# Designing a minibinder for trafficking protein particle complex subunit 2-like protein

The target is trafficking protein particle complex subunit 2-like protein from Viridiplantae.

Target sequence: MILCVAIVGQQNNPLYLQSFAGGDDVLKFHYIVHCSLDVFDEKASILRRTGTNLNDNFLGLLYPAEDYKVYGYMTNTRVKFVLVTSDLELKDLDIKTFFQRFHAAYIDVTSNPFHVPGKRIASPMFRDRVKTIVSSFGQL

Starting binder sequence: GEGDEELPEFELSPEDQEFYAKVFMLFLEHYRPRYKRLKSEREKKALLRRMARRHASLANAYMQLYGVKSVSELVRIAIRILN

The predicted pose of the binder on its target:
């Protein structure tokens, strides 16, 4: 089950967070996302030094916890995408496909001339698109 | 300002200041074990300055909400909380 998805800007500023867990867990997910950014930078640094991920922005599992797993994806412009999931049988290929679709949605919404660069994404259409993407992965 | 680089500034609504200041307080606890293992005051201050710079949106929210005027002041407050 996908619990939360987030987008974090170049300066580690939050641009988007959407919870699917229900209730008022948004504060908890912001905490989780920010904790993951320290591990995120470490993992991205390792992959860049080895040169092993030149055509693949996917960083893999950043951090397992008791009740969830955190996966990371980073663009060449250092925009960071975060997926928080429970103990589901999601394969790495499926998670990569999720991030590719999530990244495409981000490109579309930030290409809108009414979007203010570097600001939070407030588009209801974007929220609905992300919900559709999430619904296509393992929850149904 | 006082021998340190200023943090990037973010324009935050009052609601965002309150919310991200709460996130900052939770996030500060995440640093407590690492902070406690350091032996010198200099190393402790360096850790907290690096944290504030890396997570400037959280630090800014706390600073704007509580009228904290410098990173040095923020670090002194964080030290009091973590000790």
């Amino acid at each position: 089950m996908i619990l939360c998805v987030a987008i974090v800007g170049q300066q580690n500023n939050p641009l988007y967070l959407q919870s699917f867990a229900g209730g008022d867990d948004v504060l908890k997910f912001h905490y989780i996302v920010h904790c993951s950014l320290d591990v995120f930078d470490e993992k991205a640094s390792i992959l860049r030094r080895t040169g092993t991920n030149l055509n693949d922005n996917f960083l893999g599992l950043l951090y397992p916890a008791e009740d969830y797993k955190v996966y990371g994806y980073m663009t060449n412009t250092r925009v960071k995408f975060v997926l928080v999931t429970s103990d589901l049988e999601l394969k790495d290929l499926d998670i990569k496909t999720f991030f590719q679709r999530f990244h495409a949605a981000y490109i579309d919404v930030t290409s809108n001339p009414f979007h203010v660069p570097g600001k939070r994404i407030a588009s209801p259409m974007f929220r609905d698109r992300v919900k559709t993407i999430v619904s296509s992965f393992g929850q149904l | 300002g006082e021998g340190d680089e200023e943090l990037p500034e973010f324009e935050l609504s009052p609601e965002d200041q309150e919310f991200y200041a709460k996130v900052f307080m939770l996030f500060l606890e995440h640093y407590r074990p690492r902070y406690k293992r350091l032996k010198s005051e200099r190393e402790k201050k360096a850790l907290l300055r690096r944290m504030a710079r890396r997570h400037a949106s959280l630090a800014n929210a706390y600073m704007q909400l509580y009228g904290v005027k410098s990173v040095s002041e923020l670090v002194r407050i964080a030290i009091r909380i973590l000790n």

All structures and binding effects described here are computed, not measured.

## Design 1: V23W

Q: V23, in the binder's first helix, rests against target L27 and H30. What does the substitution V23W do?

A: Predicted affinity is much lower, and the binder can no longer be placed on the target with confidence. With no reliable contacts to inspect, one can only infer that tryptophan is too bulky for this space. The starting sequence remains the baseline.

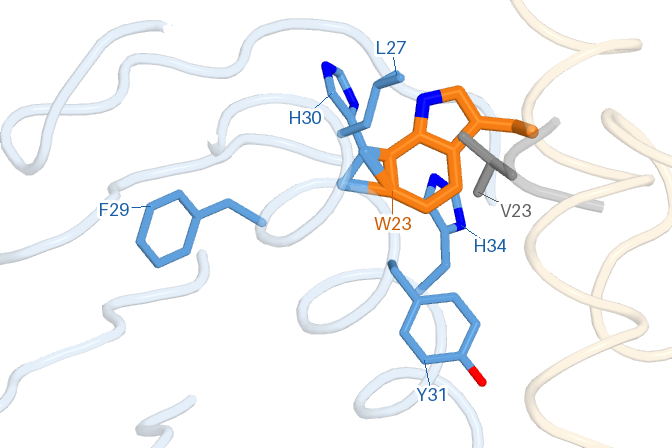
V23W, with the old side chain in gray, the new one in orange, and target L27, F29, H30, Y31 and H34 in blue. These views use one predicted model apiece and draw its polar contacts as dashes; the description keeps to bonds found in a majority of the models.

## Design 2: F27Y

Q: One helical turn along, binder F27 lies against target H34 and C35. How does adding a hydroxyl with F27Y affect binding?

A: It is expected to reduce affinity and is dropped. The tyrosine keeps target C35 and forms a hydrogen bond to D38, but loses H34. Binder H30 also gains a hydrogen bond to target Y31. The new bonds may not repay the cost of stripping water from polar groups and accommodating a longer side chain.

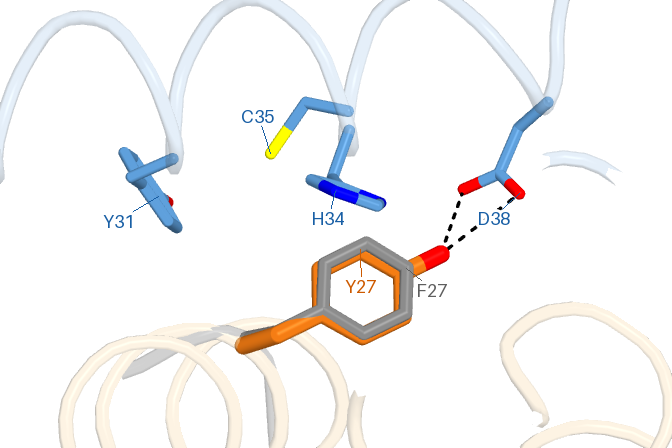
F27Y beside target Y31, H34, C35 and D38.

## Design 3: R54E

Q: R54, in the binder's second helix, makes a backbone hydrogen bond to target N12 and a salt bridge with target D38. What follows from R54E?

A: The substitution is predicted to be very harmful and is discarded. The backbone bond survives, but the salt bridge gives way to two negative charges close together. Repulsion from target D38 is the likely cause.

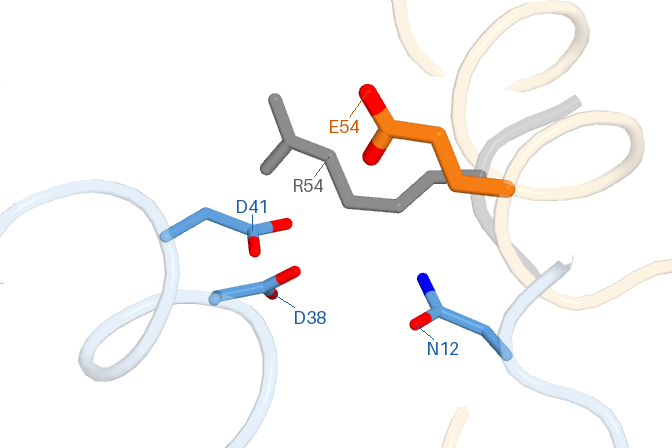
R54E with target N12, D38 and D41.

## Design 4: D16E

Q: Binder D16, in the first helix, forms a salt bridge with target R120. Does lengthening it by one methylene, through D16E, matter?

A: Predicted affinity is higher, and D16E joins the baseline. Glutamate pairs with the same arginine. Its extra reach might suit this particular design, but the contacts do not explain the gain.

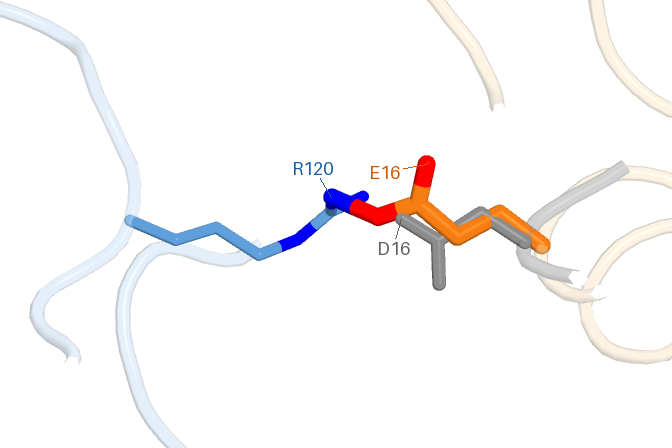
D16E next to target R120.

## Design 5: P8E

Q: P8, in a loop near the binder's N-terminus, touches target Q11. How does P8E fare?

A: It is expected to reduce affinity sharply, so proline stays. Glutamate still touches target Q11, while binder H55 loses a hydrogen bond to target H34. Proline restricts backbone motion and may hold this loop in a useful shape, though the contacts alone do not account for so large a loss.

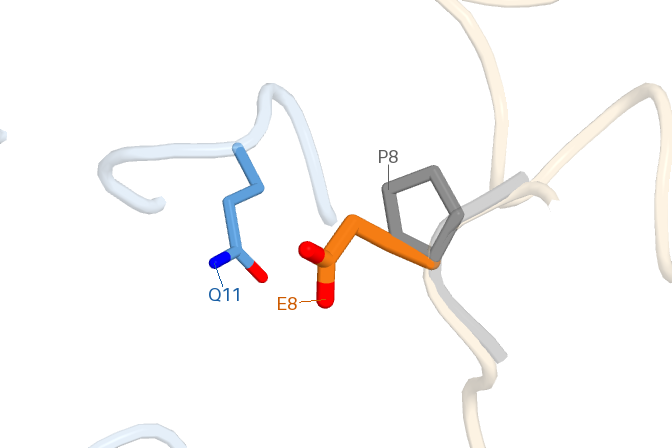
P8E next to target Q11.

## Design 6: S57Y

Q: S57, in the binder's third helix, contacts N13 in a target loop. What happens with the much larger side chain of S57Y?

A: The substitution is predicted to be helpful and is carried forward with D16E. Tyrosine covers both target N13 and P14, and binder F10 gains contact with target Q11, although the hydrogen bond from binder H55 to target H34 disappears. Aromatic rings often sit well against proline, so broader coverage of the loop probably explains the gain.

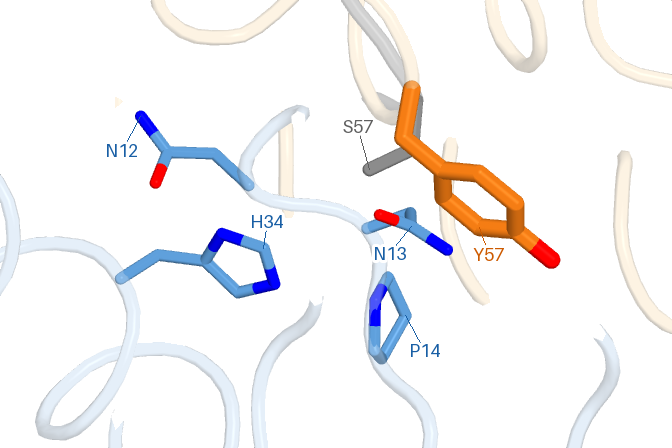
S57Y among target N12, N13, P14 and H34.

## Design 7: R54K

Q: Binder R54 still bonds to target N12 through the backbone and pairs with target D38. What is the effect of R54K, which preserves the charge?

A: Predicted affinity is about the same, and the baseline keeps arginine. Lysine retains both interactions and adds a salt bridge with target D41. An extra ion pair may be worth little where water competes for the charges.

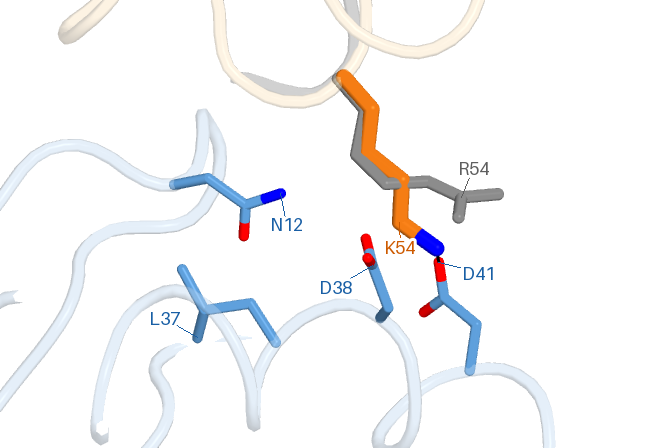
R54K with target N12, L37, D38 and D41.

## Design 8: F27V

Q: The ring of binder F27 meets target H34 and C35. What comes of shrinking it with F27V?

A: The change is expected to enhance affinity, and it enters the baseline alongside D16E and S57Y. Valine only grazes target Y31, H34 and C35. Elsewhere, binder R54 now leans on target L37, and binder H55 on target H34. Target D38 loses its salt bridge with binder R54 and its hydrogen bonds with binder Y31 and H55. A smaller residue may let the binder settle differently, with better packing outweighing the lost polar bonds.

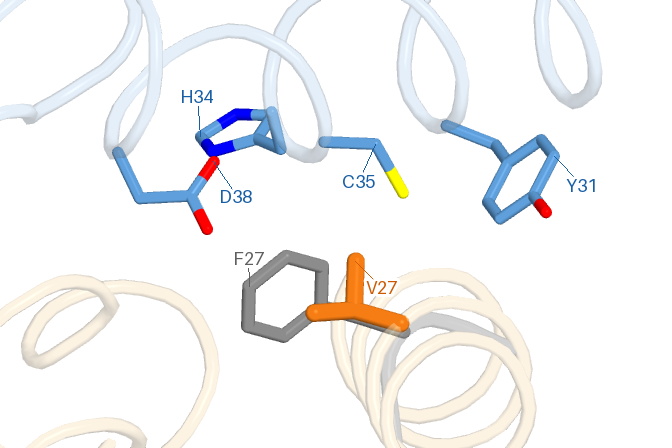
F27V beside target Y31, H34, C35 and D38.

## Design 9: L26F

Q: Binder L26, in the first helix, sits against target L27 and Y31. How does an aromatic replacement, L26F, compare?

A: Predicted affinity is lower, so leucine is retained. Phenylalanine touches the same two residues. Binder K22 gains contact with target L27 and binder V23 with target H34, while binder H55 loses its contact with H34. The larger ring may shift the binder into a less favorable position.

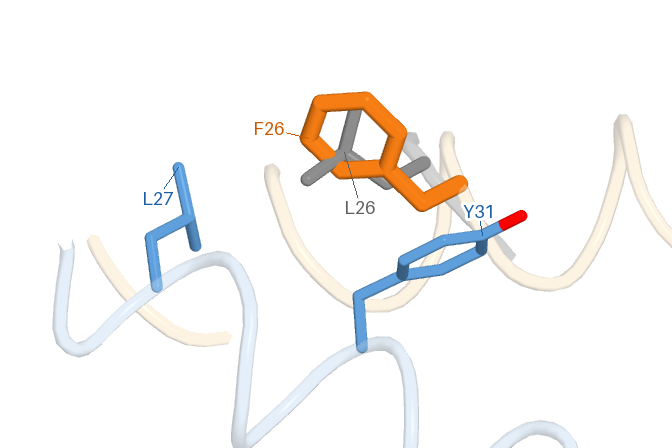
L26F with target L27 and Y31.

## Design 10: Y57M

Q: Binder Y57 spans target N13 and P14. What does exchanging its ring for a flexible chain, Y57M, do?

A: This is predicted to be harmful, and tyrosine stays. Methionine reaches both target residues, so the difference is not a lost partner. A flat, rigid ring plausibly fits the loop better and gives up less freedom on binding.

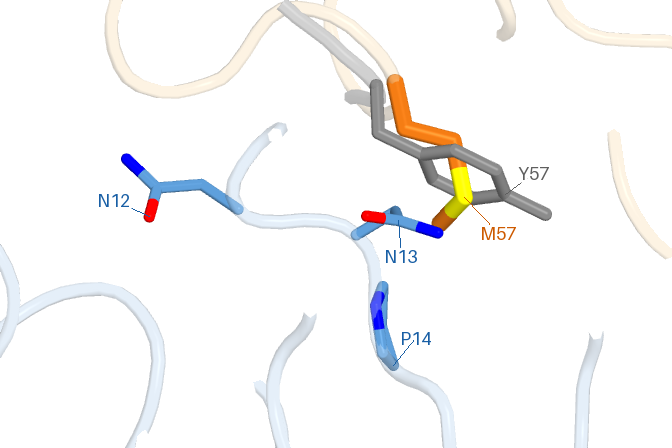
Y57M beside target N12, N13 and P14.

## Design 11: R54I

Q: In the present baseline, binder R54 has its backbone hydrogen bond to target N12 and rests on target L37 and D38. What if R54I removes the charge?

A: The substitution is predicted to be harmless but brings no clear gain, and it is not adopted. Isoleucine preserves these contacts and also touches target D41, while binder V23 picks up target H34. Positive charge appears dispensable here, at least once the salt bridge is gone. That supports repulsion as the main trouble with R54E.

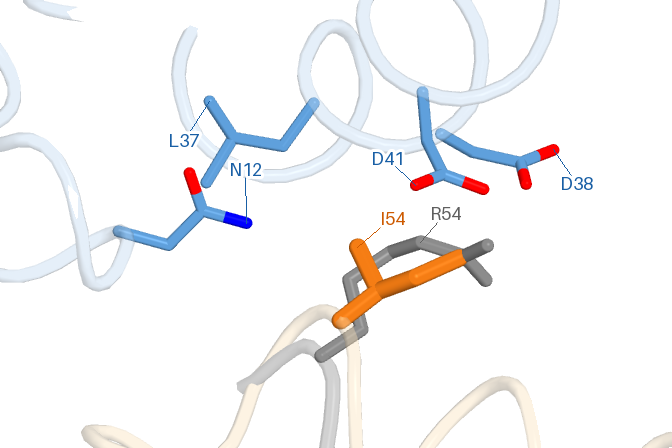
R54I with target N12, L37, D38 and D41.

## Design 12: E16D

Q: Binder E16 pairs with target R120. What happens when E16D restores the original residue?

A: Predicted affinity is essentially unchanged, and the baseline keeps E16. Aspartate forms the same salt bridge. The earlier advantage of glutamate may have depended on the surrounding design, which has since acquired S57Y and F27V.

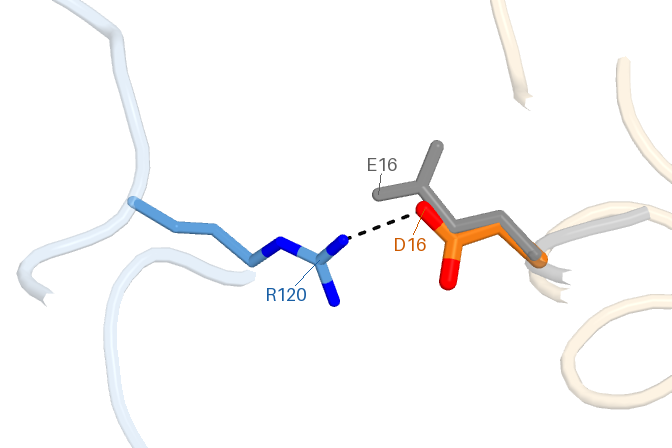
E16D next to target R120.

## Design 13: F19N

Q: Binder F19, in the first helix, nestles against target V26, L27 and H30. How does the small, polar side chain of F19N perform?

A: It is expected to reduce affinity greatly and is rejected. Asparagine keeps only target L27, which binder L26 stops touching. Binder Y20 gains a hydrogen bond to target H30, and binder V23 a contact with target Y31. These apparently cannot replace a ring covering a largely hydrophobic patch.

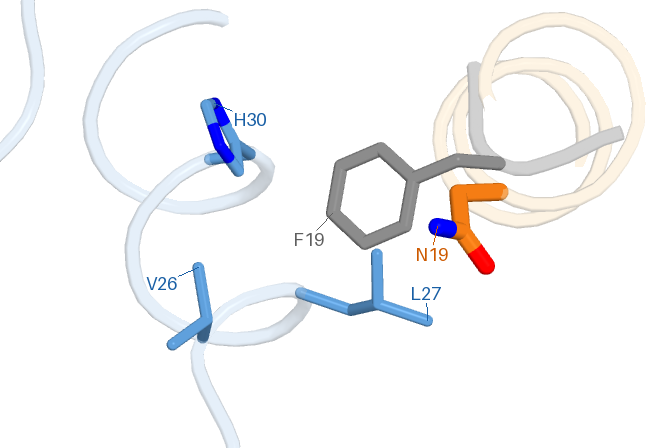
F19N among target V26, L27 and H30.

## Design 14: L26T

Q: Binder L26 bridges target L27 and Y31. What results from the shorter, branched side chain of L26T?

A: The design has lower predicted affinity, leaving the baseline as it is. Threonine touches target Y31 but not L27, which binder V23 now contacts. Threonine probably offers too little reach and nonpolar surface to stand in for leucine.

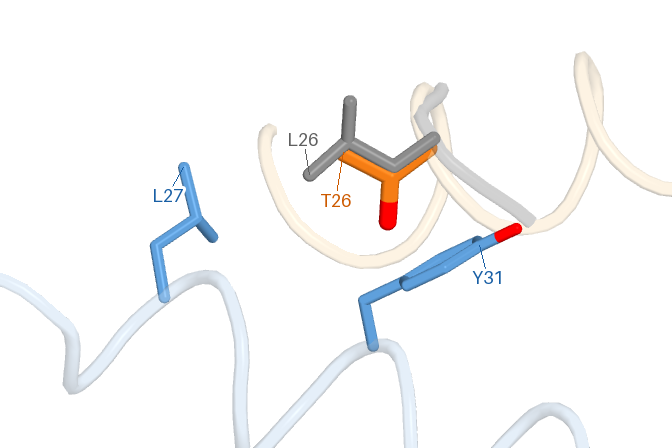
L26T with target L27 and Y31.

## Design 15: L26N

Q: Asparagine is closer to leucine in shape, but polar. What does L26N do where binder L26 meets target L27 and Y31?

A: It is predicted to be harmful and is set aside. Only the contact with target Y31 remains, with nothing gained elsewhere. An amide is likely a poor partner for the hydrocarbon side chain of target L27.

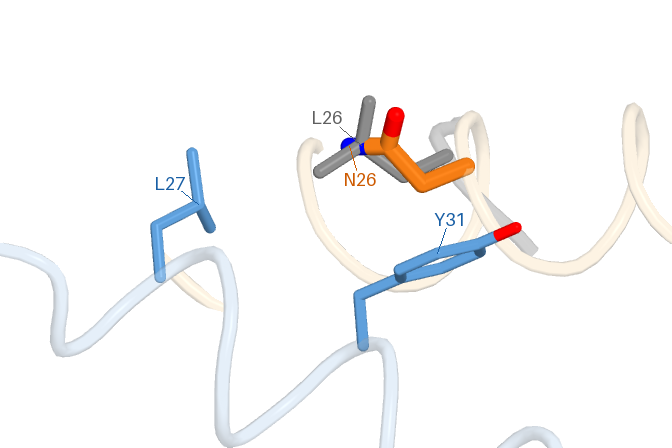
L26N with target L27 and Y31.

## Design 16: F19Y

Q: Binder F19 contacts target V26, L27 and H30. What is the effect of F19Y, which keeps the ring and adds a hydroxyl?

A: Predicted affinity is lower, though the drop is smaller than with F19N, and phenylalanine remains. Tyrosine still lies against target L27 and H30 and forms a hydrogen bond to the L27 backbone, but it loses V26. Both replacements at this position give up target V26, suggesting that this nonpolar contact matters more than an added hydrogen bond.

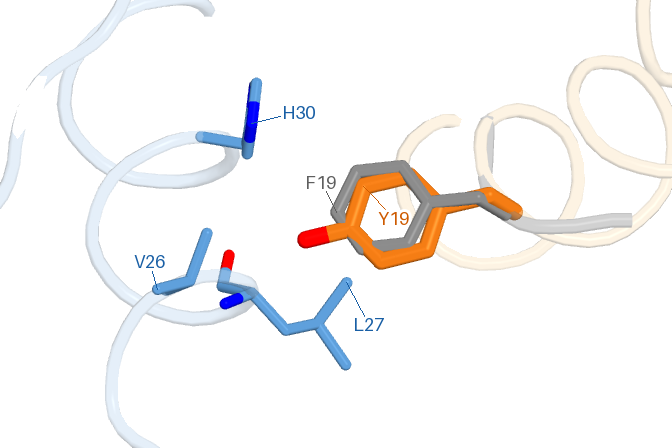
F19Y among target V26, L27 and H30.

## The final design and what the target favors

The best sequence is design 8, which carries D16E, F27V and S57Y. Its predicted affinity is much higher than that of the starting binder, and its interface is modelled with confidence.

Final binder sequence: GEGDEELPEFELSPEEQEFYAKVFMLVLEHYRPRYKRLKSEREKKALLRRMARRHAYLANAYMQLYGVKSVSELVRIAIRILN

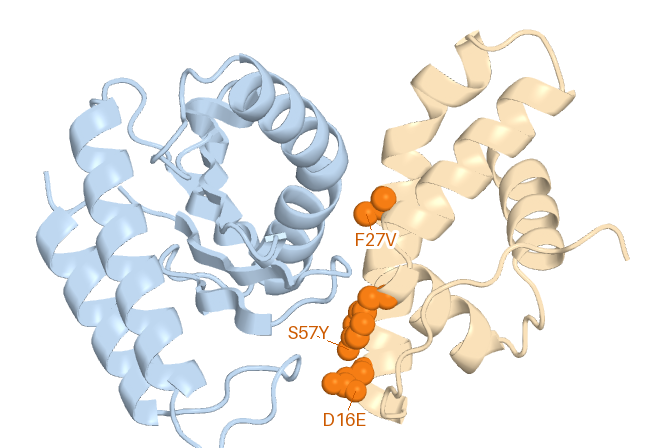
The final complex, with the target in pale blue, the binder in pale orange, and side chains that differ from the start as orange spheres.

The predictions favor closely fitted nonpolar side chains along the binder's first helix, facing the target's helical surface from V26 to C35. Of the residues tried, phenylalanine does best at binder position 19, leucine at 26, and valine at 23 and 27. In the third helix, tyrosine is favored at 57, over target N13 and P14. Binder F10, Y20, H30, H55 and L58 also line the modelled interface, but their preferences are untested.

Charged positions look more permissive. Either acid at binder position 16 serves target R120 in the final setting. Position 54 keeps its backbone hydrogen bond to target N12 throughout, and it tolerates lysine or isoleucine in the designs where each is tried. In the final model, the salt bridge to target D38 comes from binder R34.

The predictions argue against an acid at binder position 54, bulky aromatics at 23, 26 or 27, polar groups at 19 or 26, and glutamate in place of P8. Overall, they favor a good fit of size and shape over additional hydrogen bonds or salt bridges.